How can a small helical protein hold on to a surface that sets prolines and aromatic rings beside a cluster of positive charges? The rings call for nonpolar cover, while the charged side chains and exposed backbone need polar partners or water. This site belongs to a helix-turn-helix transcriptional regulator from Rhizobiaceae.

Target sequence: MTLTMDIEYFIAWRKRQGLTQEQLAEKILVSLPTVKKWERKARKLPPYIGFLMACVEKGIEPVGKDAMIRVDD

The starting design is a 78-residue minibinder: SSPVEEAREVKEEVAALRGKKLTKKEGERVFDEAARRYYEFMERAKSPKERVAINIIFHIIFTMINALLDKAEAEEAQ

Structure prediction before any mutation:
């Protein structure tokens, strides 16, 4: 038996963050259709969704975004 | 094997499904199995670094699974 997050809780959470579905998709690196399918119950939420939500809530962003370079081996 | 290494093995297993025709039901079984492995590996993780790595690897895995499901759903809609 596997626990899953209540989708109504997830939707309410997204709205409390002030995020559109598209903005959330961008923040957690999923496609917009994926978020839409989750919220209309056409696809199950992934098991790690709470981890992604925690990252969003705490404003965790990559360090050094402007310092990225191309590395070819 | 560490849970991070086992997660990398699951990633390769799911990657090998790319290009195969899966039914929606088969894709859902792949989803459910990956979810069970995720919980197992998270229970065995011993540090925040391992937990972060597992979450990153499984995000990659589920991105591939979602693509497989998208394909299966599109084919069944025809």
């Amino acid at each position: 038996m596997t626990l899953t997050m209540d989708i109504e809780y997830f939707i309410a959470w997204r709205k409390r963050q002030g995020l559109t579905q598209e903005q959330l998709a961008e923040k957690i690196l999923v496609s917009l259709p994926t978020v839409k399918k989750w919220e209309r119950k056409a696809r199950k939420l992934p098991p790690y969704i709470g981890f992604l939500m925690a990252c969003v809530e705490k404003g965790i962003e990559p360090v050094g975004k402007d310092a990225m370079i191309r590395v070819d081996d | 094997s560490s849970p991070v290494e086992e997660a990398r093995e699951v990633k390769e297993e799911v990657a090998a499904l790319r290009g195969k025709k899966l039914t929606k039901k088969e894709g859902e079984r792949v989803f459910d199995e990956a979810a069970r492995r995720y919980y197992e590996f998270m229970e065995r993780a011993k540090s925040p670094k391992e937990r972060v790595a597992i979450n990153i690897i499984f995000h990659i895995i589920f991105t591939m699974i979602n693509a497989l499901l998208d394909k299966a759903e599109a084919e069944e809609a025809q």

The binder's second and third helices face the target, covering its P47, Y48 and F51 and reaching its basic K37, R43 and K44. All structures and binding outcomes described here are computed, and none is measured. Each trial makes one or more substitutions in the working design, the best so far, and is compared with it.

What does Y38L do in helix 2, where the binder's tyrosine rests against target P47 and Y48?

Prediction: The variant ranks worse, and Y38 stays. No reliable placement on the target emerges, so the leucine's contacts are unknown. A flat aromatic ring probably covers the proline and tyrosine more fully than a shorter, branched side chain can.

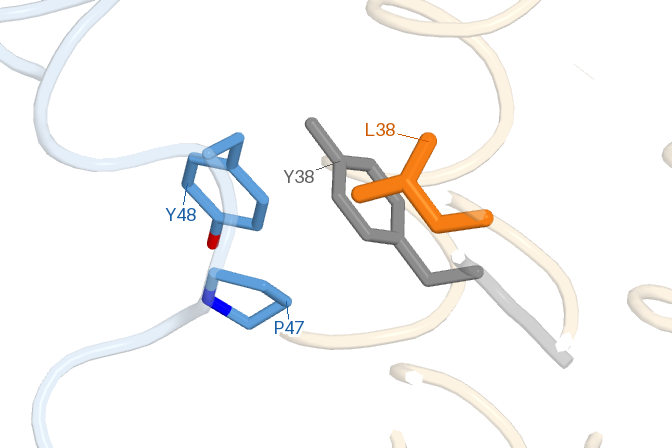
Y38L beside target P47 and Y48, with the old side chain in gray, the new one in orange and target residues in blue. Each close-up shows one of several predicted models, with close polar atoms joined by dashes; only those that persist from model to model count as bonds in the text.

What comes of A35Y, which replaces a helix 2 alanine touching target P47?

Prediction: It ranks far better and becomes the working design. The tyrosine lies along target K44, L45, P46 and P47, and hydrogen bonds to T4 and the backbone of L45. Elsewhere, binder F31, V52 and N55 gain contacts with target R43, F51 and Y48, respectively. The ring seems to fill space that alanine leaves empty, while bringing a hydroxyl within reach of polar partners.

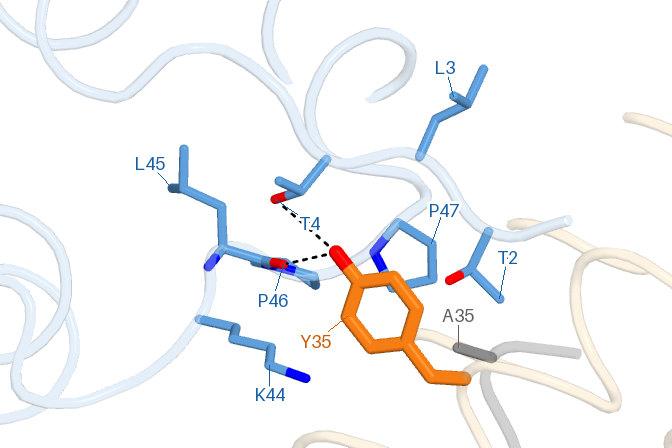
A35Y with target T2 to T4 and K44 to P47.

How does Y35F/N55V fare? Binder Y35 hydrogen bonds to target T4 and the L45 backbone, while N55, in helix 3, lies against target Y48 and F51.

Prediction: The pair ranks worse and is dropped. F35 still meets target P46 and P47 and touches T2 to T4, but makes neither hydrogen bond. V55 keeps the asparagine's neighbours, while binder F31, V52 and H59 lose some packing. The missing hydroxyl is a plausible cause, though the valine may contribute.

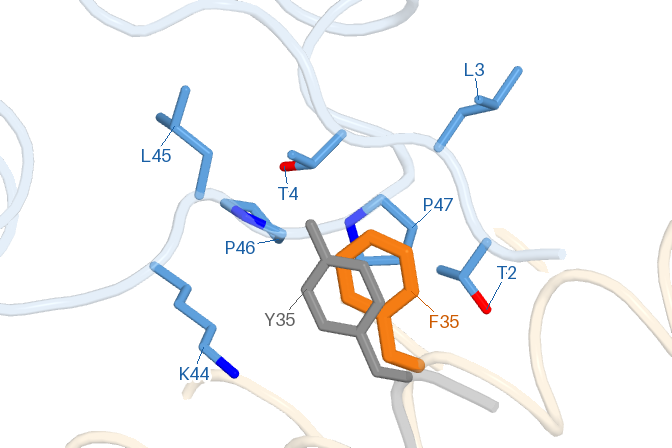
Y35F among target T2 to T4 and K44 to P47.

What about N55D/E73K? Binder N55 touches target Y48 and F51, and E73, further along helix 3, forms salt bridges with target K37 and R43.

Prediction: This variant ranks far worse, with no dependable model of the complex. Aspartate would put a charge against aromatic rings, and lysine would face two like charges. Either could account for the decline.

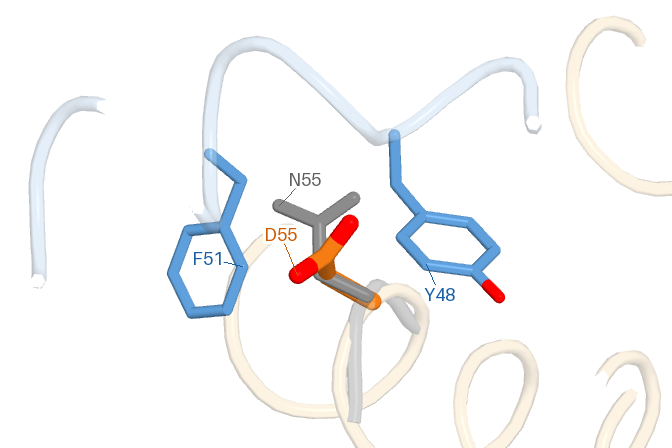
N55D laid onto the earlier design's pose, near target Y48 and F51.

What happens with F62Q/D70L in helix 3? Binder F62 covers target P47 and Y48, and D70 pairs with the charges of target K37 and R43.

Prediction: The result ranks far worse, and its position on the target is uncertain. A polar amide replaces a ring at a nonpolar patch, and a hydrocarbon replaces an acid at a basic one. Both look like mismatches, but their effects cannot be separated.

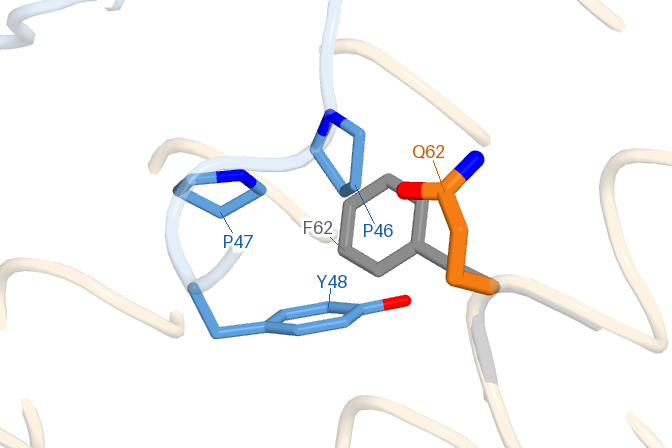
F62Q overlaid on the earlier design's pose, with target P46, P47 and Y48.

Where does F31H/N66D lead? Binder F31, in helix 2, leans on target R43 and K44, while N66, in helix 3, hydrogen bonds to that same arginine.

Prediction: It ranks about the same, so the working design is unchanged. H31 touches only target K44, and D66 exchanges the hydrogen bonds for a salt bridge with R43. The substitutions may each be neutral, or the new charge pair may offset the lost packing.

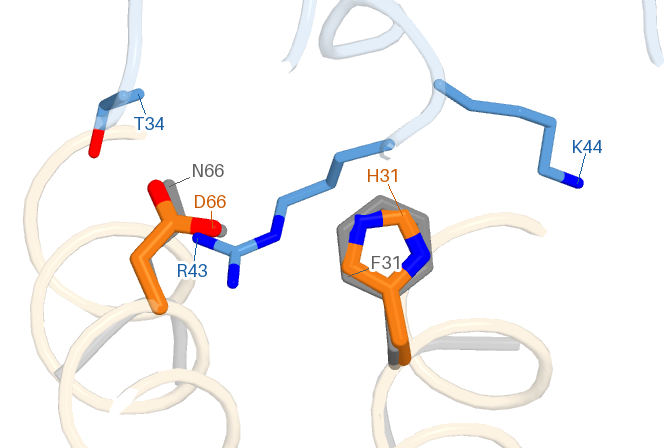
F31H and N66D with target T34, R43 and K44.

What is the effect of F58I/F62Y, given that both of these helix 3 phenylalanines contact target Y48, and F62 also meets target P47?

Prediction: Together they rank far worse, leaving no trustworthy picture of the contacts. Isoleucine removes an aromatic face, and tyrosine adds a hydroxyl that may be buried without a partner. Either might disturb the fit around target Y48.

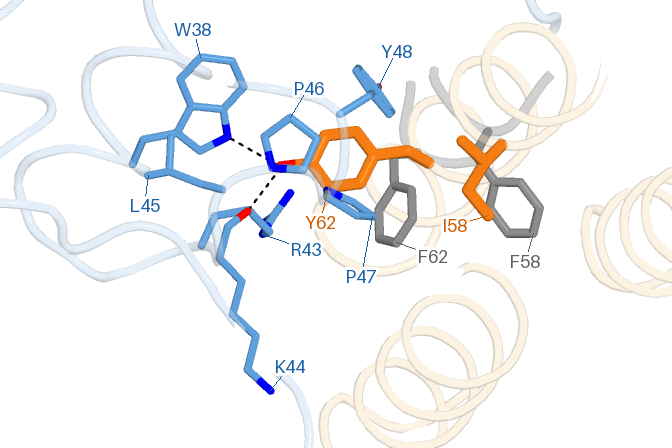
F58I and F62Y with target W38 and R43 to Y48.

How does F31L/N55Y compare? Binder F31 lies against target R43 and K44, and N55 against target Y48 and F51.

Prediction: The variant ranks far worse and cannot be placed with confidence. Tyrosine may be too bulky for the space that asparagine occupies, even with aromatic neighbours, and leucine may cover the long basic side chains less well.

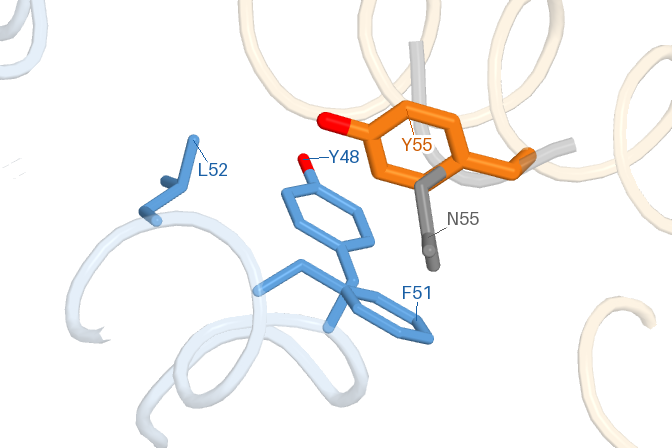
N55Y beside target Y48, F51 and L52.

What follows from Y39H/I56H? Binder Y39, in helix 2, touches target T2 and P47 and hydrogen bonds to the L3 backbone. Binder I56, in helix 3, has no lasting target contact.

Prediction: This pair ranks better, and both substitutions are carried forward. H39 only grazes target P47, but H56 settles against target F51, P62 and V63 and hydrogen bonds to the backbone of P62, V63 and G64. Binder H59 also reaches P62, and F58 gains a backbone hydrogen bond with target Y48, although Y35 loses its hydrogen bonds. The new hold on this target loop plausibly outweighs the losses along helix 2, but neither histidine is tested alone.

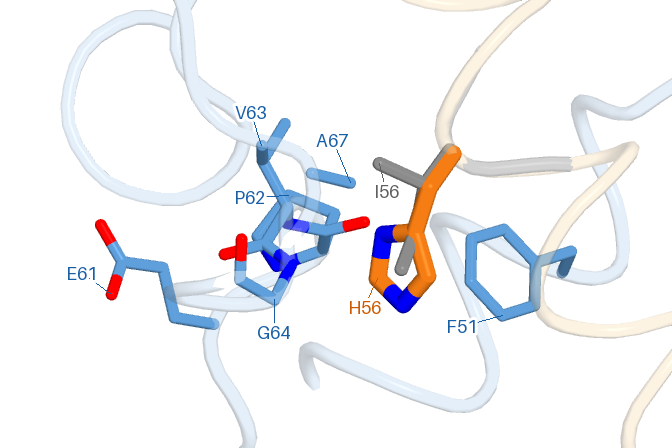
I56H, with the old binder laid onto the new pose, near target F51 and E61 to G64.

What does N66V do to a position whose asparagine hydrogen bonds with target R43?

Prediction: On its own, this substitution ranks far worse, and no convincing complex is found. Valine's side chain cannot hydrogen bond, and its branching near the backbone suits helices poorly. The arginine probably needs a polar partner here.

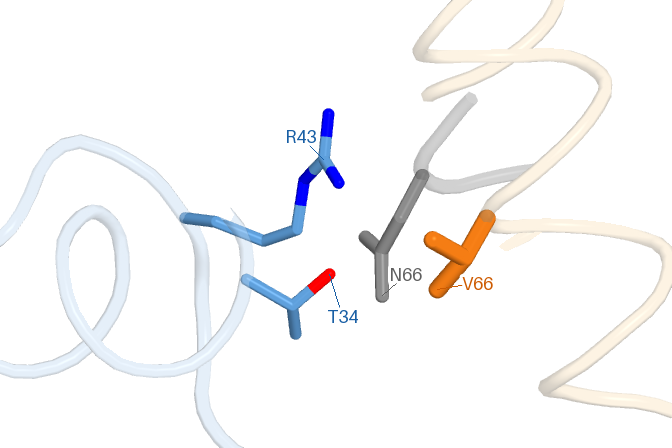
N66V next to target T34 and R43.

What comes of H56I/F62M? Binder H56 engages target F51 and the loop from P62 to G64, while F62 sits on target P47 and Y48.

Prediction: The combination ranks far worse, with its contacts unresolved. Restoring isoleucine removes the side chain's ability to hydrogen bond to the loop, and flexible methionine may be a poor stand-in for a rigid ring. Earlier designs dock with I56, which casts some suspicion on M62, though they also carry Y39.

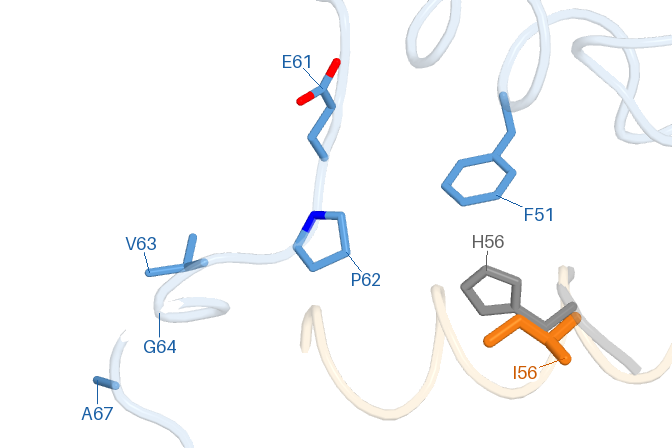
H56I with target F51, E61 to G64 and A67.

How does R18V fare, in a binder loop where the arginine just brushes target R70 and V71?

Prediction: The ranking is essentially unchanged, and R18 stays. Valine makes no consistent contact with the target, suggesting that this glancing encounter with its tail contributes little.

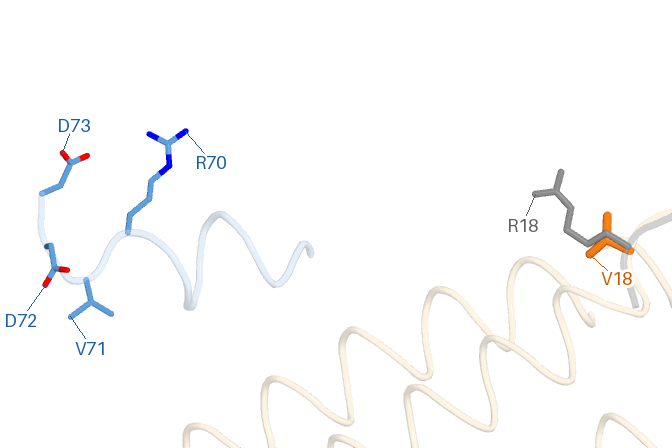
R18V near target R70 to D73.

What happens with E43F/F62D? Binder E43, in helix 2, has no regular partner on the target, whereas F62 contacts target P47 and Y48.

Prediction: The design ranks far worse and has no reliable docked arrangement. Burying aspartate against those rings would likely be costly, since its charge must shed water. An effect of the new phenylalanine cannot be excluded.

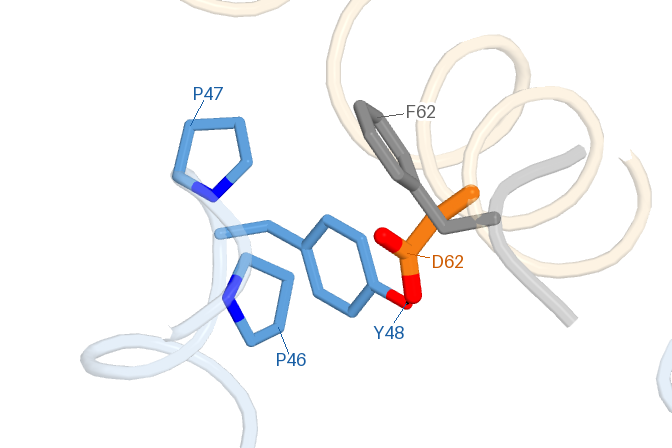
F62D beside target P46, P47 and Y48.

What about N66D/D70N, which swaps an amide and an acid along helix 3? Binder N66 hydrogen bonds to target R43, and D70 forms salt bridges with target K37 and R43.

Prediction: The swap ranks better and enters the working design. D66 makes a salt bridge with target R43 and touches T34, while N70 hydrogen bonds to target T34, K37 and R43. Binder Y35 regains its bond to the target's L45 backbone and its packing with K44 and P46, though binder D32 loses its salt bridge to K44. Net charge is unchanged, so the gain probably reflects where the polar groups sit.

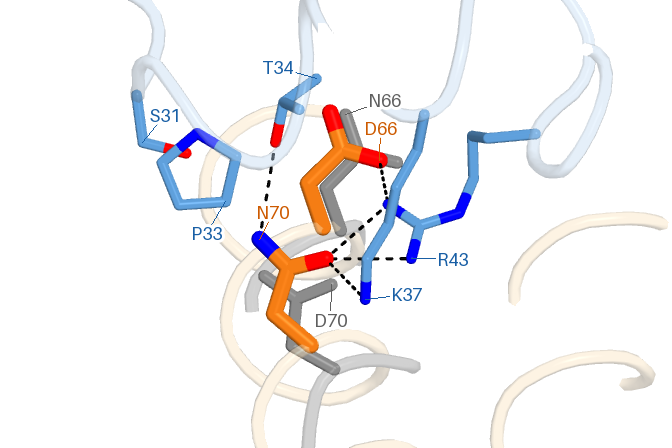
N66D and D70N with target S31, P33, T34, K37 and R43.

Where does R18S/F31W lead? Binder R18 now makes no persistent target contact, and F31 rests on target R43 and K44.

Prediction: It ranks worse and is set aside. S18 stays clear of the target, and W31 retains only the K44 contact. Binder D32 recovers its salt bridge, but Y35 touches target T2 while losing K44, P46 and the L45 backbone bond. The larger ring may be displacing its neighbour Y35, although the serine's share is untested.

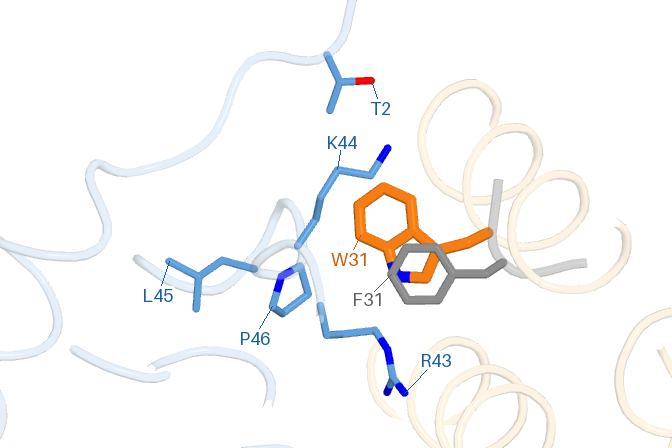
F31W with target T2 and R43 to P46.

What is the effect of D66Q, where the binder's aspartate touches target T34 and pairs with R43?

Prediction: Glutamine ranks far worse, and the model offers no firm placement. Loss of charge is unlikely to be the whole explanation, because neutral asparagine serves here in earlier designs. The longer side chain may carry its amide past the useful position.

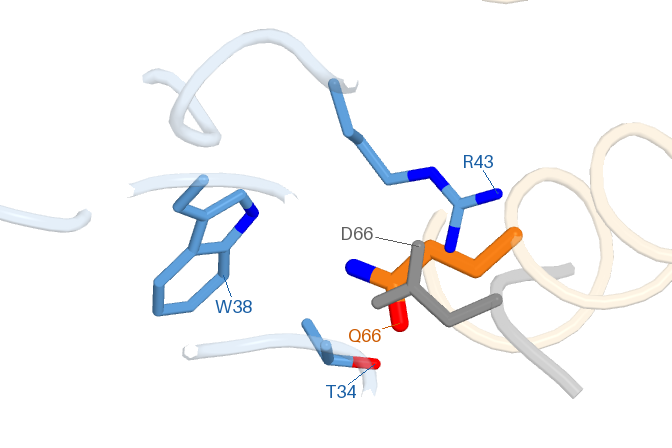
D66Q near target T34, W38 and R43.

How does F58W compare, at a binder position that lies against target Y48 and shares a backbone hydrogen bond with it?

Prediction: The two designs rank about level, and F58 is retained. Tryptophan preserves both interactions and finds no new partner, so there appears to be room for a larger ring but little use for it.

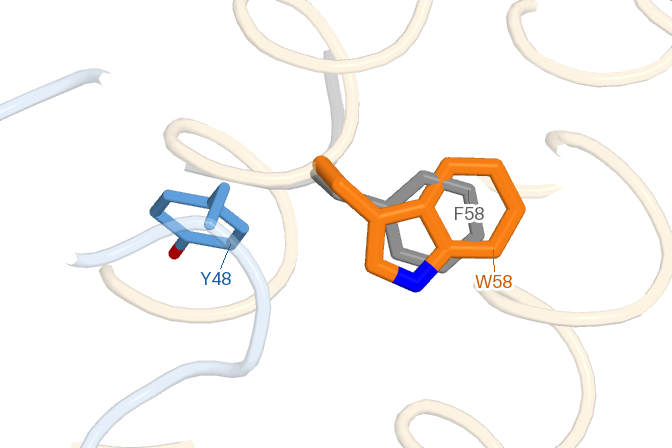
F58W beside target Y48.

What follows from Y35K/F62W? Binder Y35 runs along target K44, P46 and P47 and bonds to the L45 backbone, while F62 meets target P47 and Y48.

Prediction: This variant ranks far worse, without a credible bound arrangement. Lysine gives up the ring and brings a positive charge near target K44, while tryptophan may crowd the space at binder position 62. Either could be responsible.

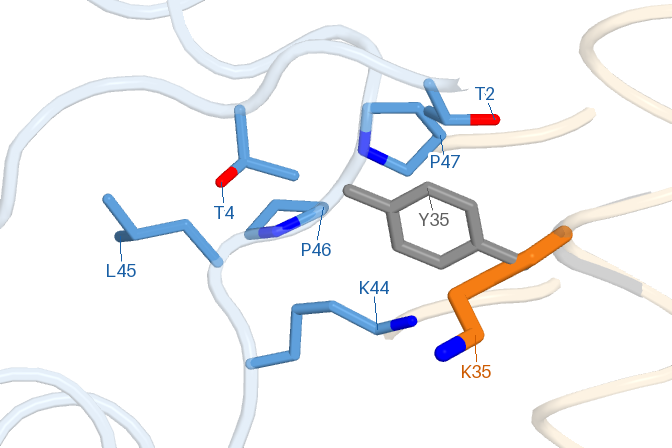
Y35K laid onto the earlier design's pose, with target T2, T4 and K44 to P47.

The best design overall carries A35Y/Y39H/I56H/N66D/D70N. It ranks far better than the start, and its interface is predicted with confidence.

Final sequence: SSPVEEAREVKEEVAALRGKKLTKKEGERVFDEAYRRYHEFMERAKSPKERVAINHIFHIIFTMIDALLNKAEAEEAQ

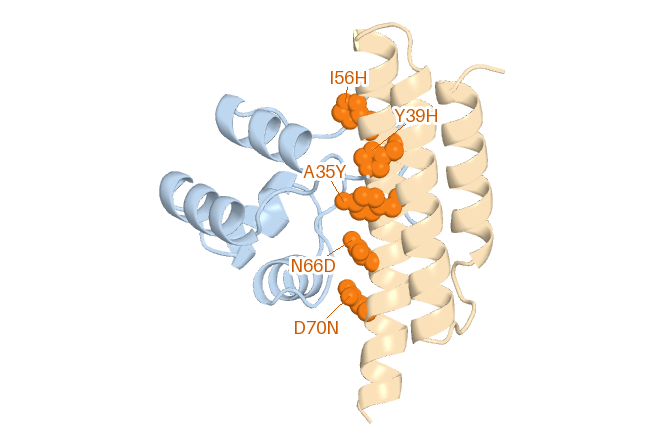
The whole final complex, with the target in pale blue, the binder in pale orange and side chains that differ from the start as orange spheres.

What does this target want from a binder?

The predictions favor aromatic cover for the target's P46, P47 and Y48, supplied by binder Y35, Y38, F58 and F62. Tyrosine at 35 is the clearest single gain, combining ring packing with a backbone hydrogen bond. Position 38 prefers tyrosine to leucine, and 58 accepts phenylalanine or tryptophan. Every variant replacing F62 ranks far worse, though each carries another substitution.

Around this core, the predictions favor closely fitted polar groups. On one side, binder N55, H56 and H59 meet the region around target F51 and P62, with H56 introduced alongside H39. On the other, binder D66, N70 and E73 engage target T34, K37 and R43, while binder F31 and L69 lie against the arginine. Position 66 does best with a short polar side chain, aspartate or asparagine, and valine and glutamine are to be avoided there. More tentatively, the paired substitutions argue against charge or bulk at 55, tryptophan at 31, and lysine facing the target's basic residues.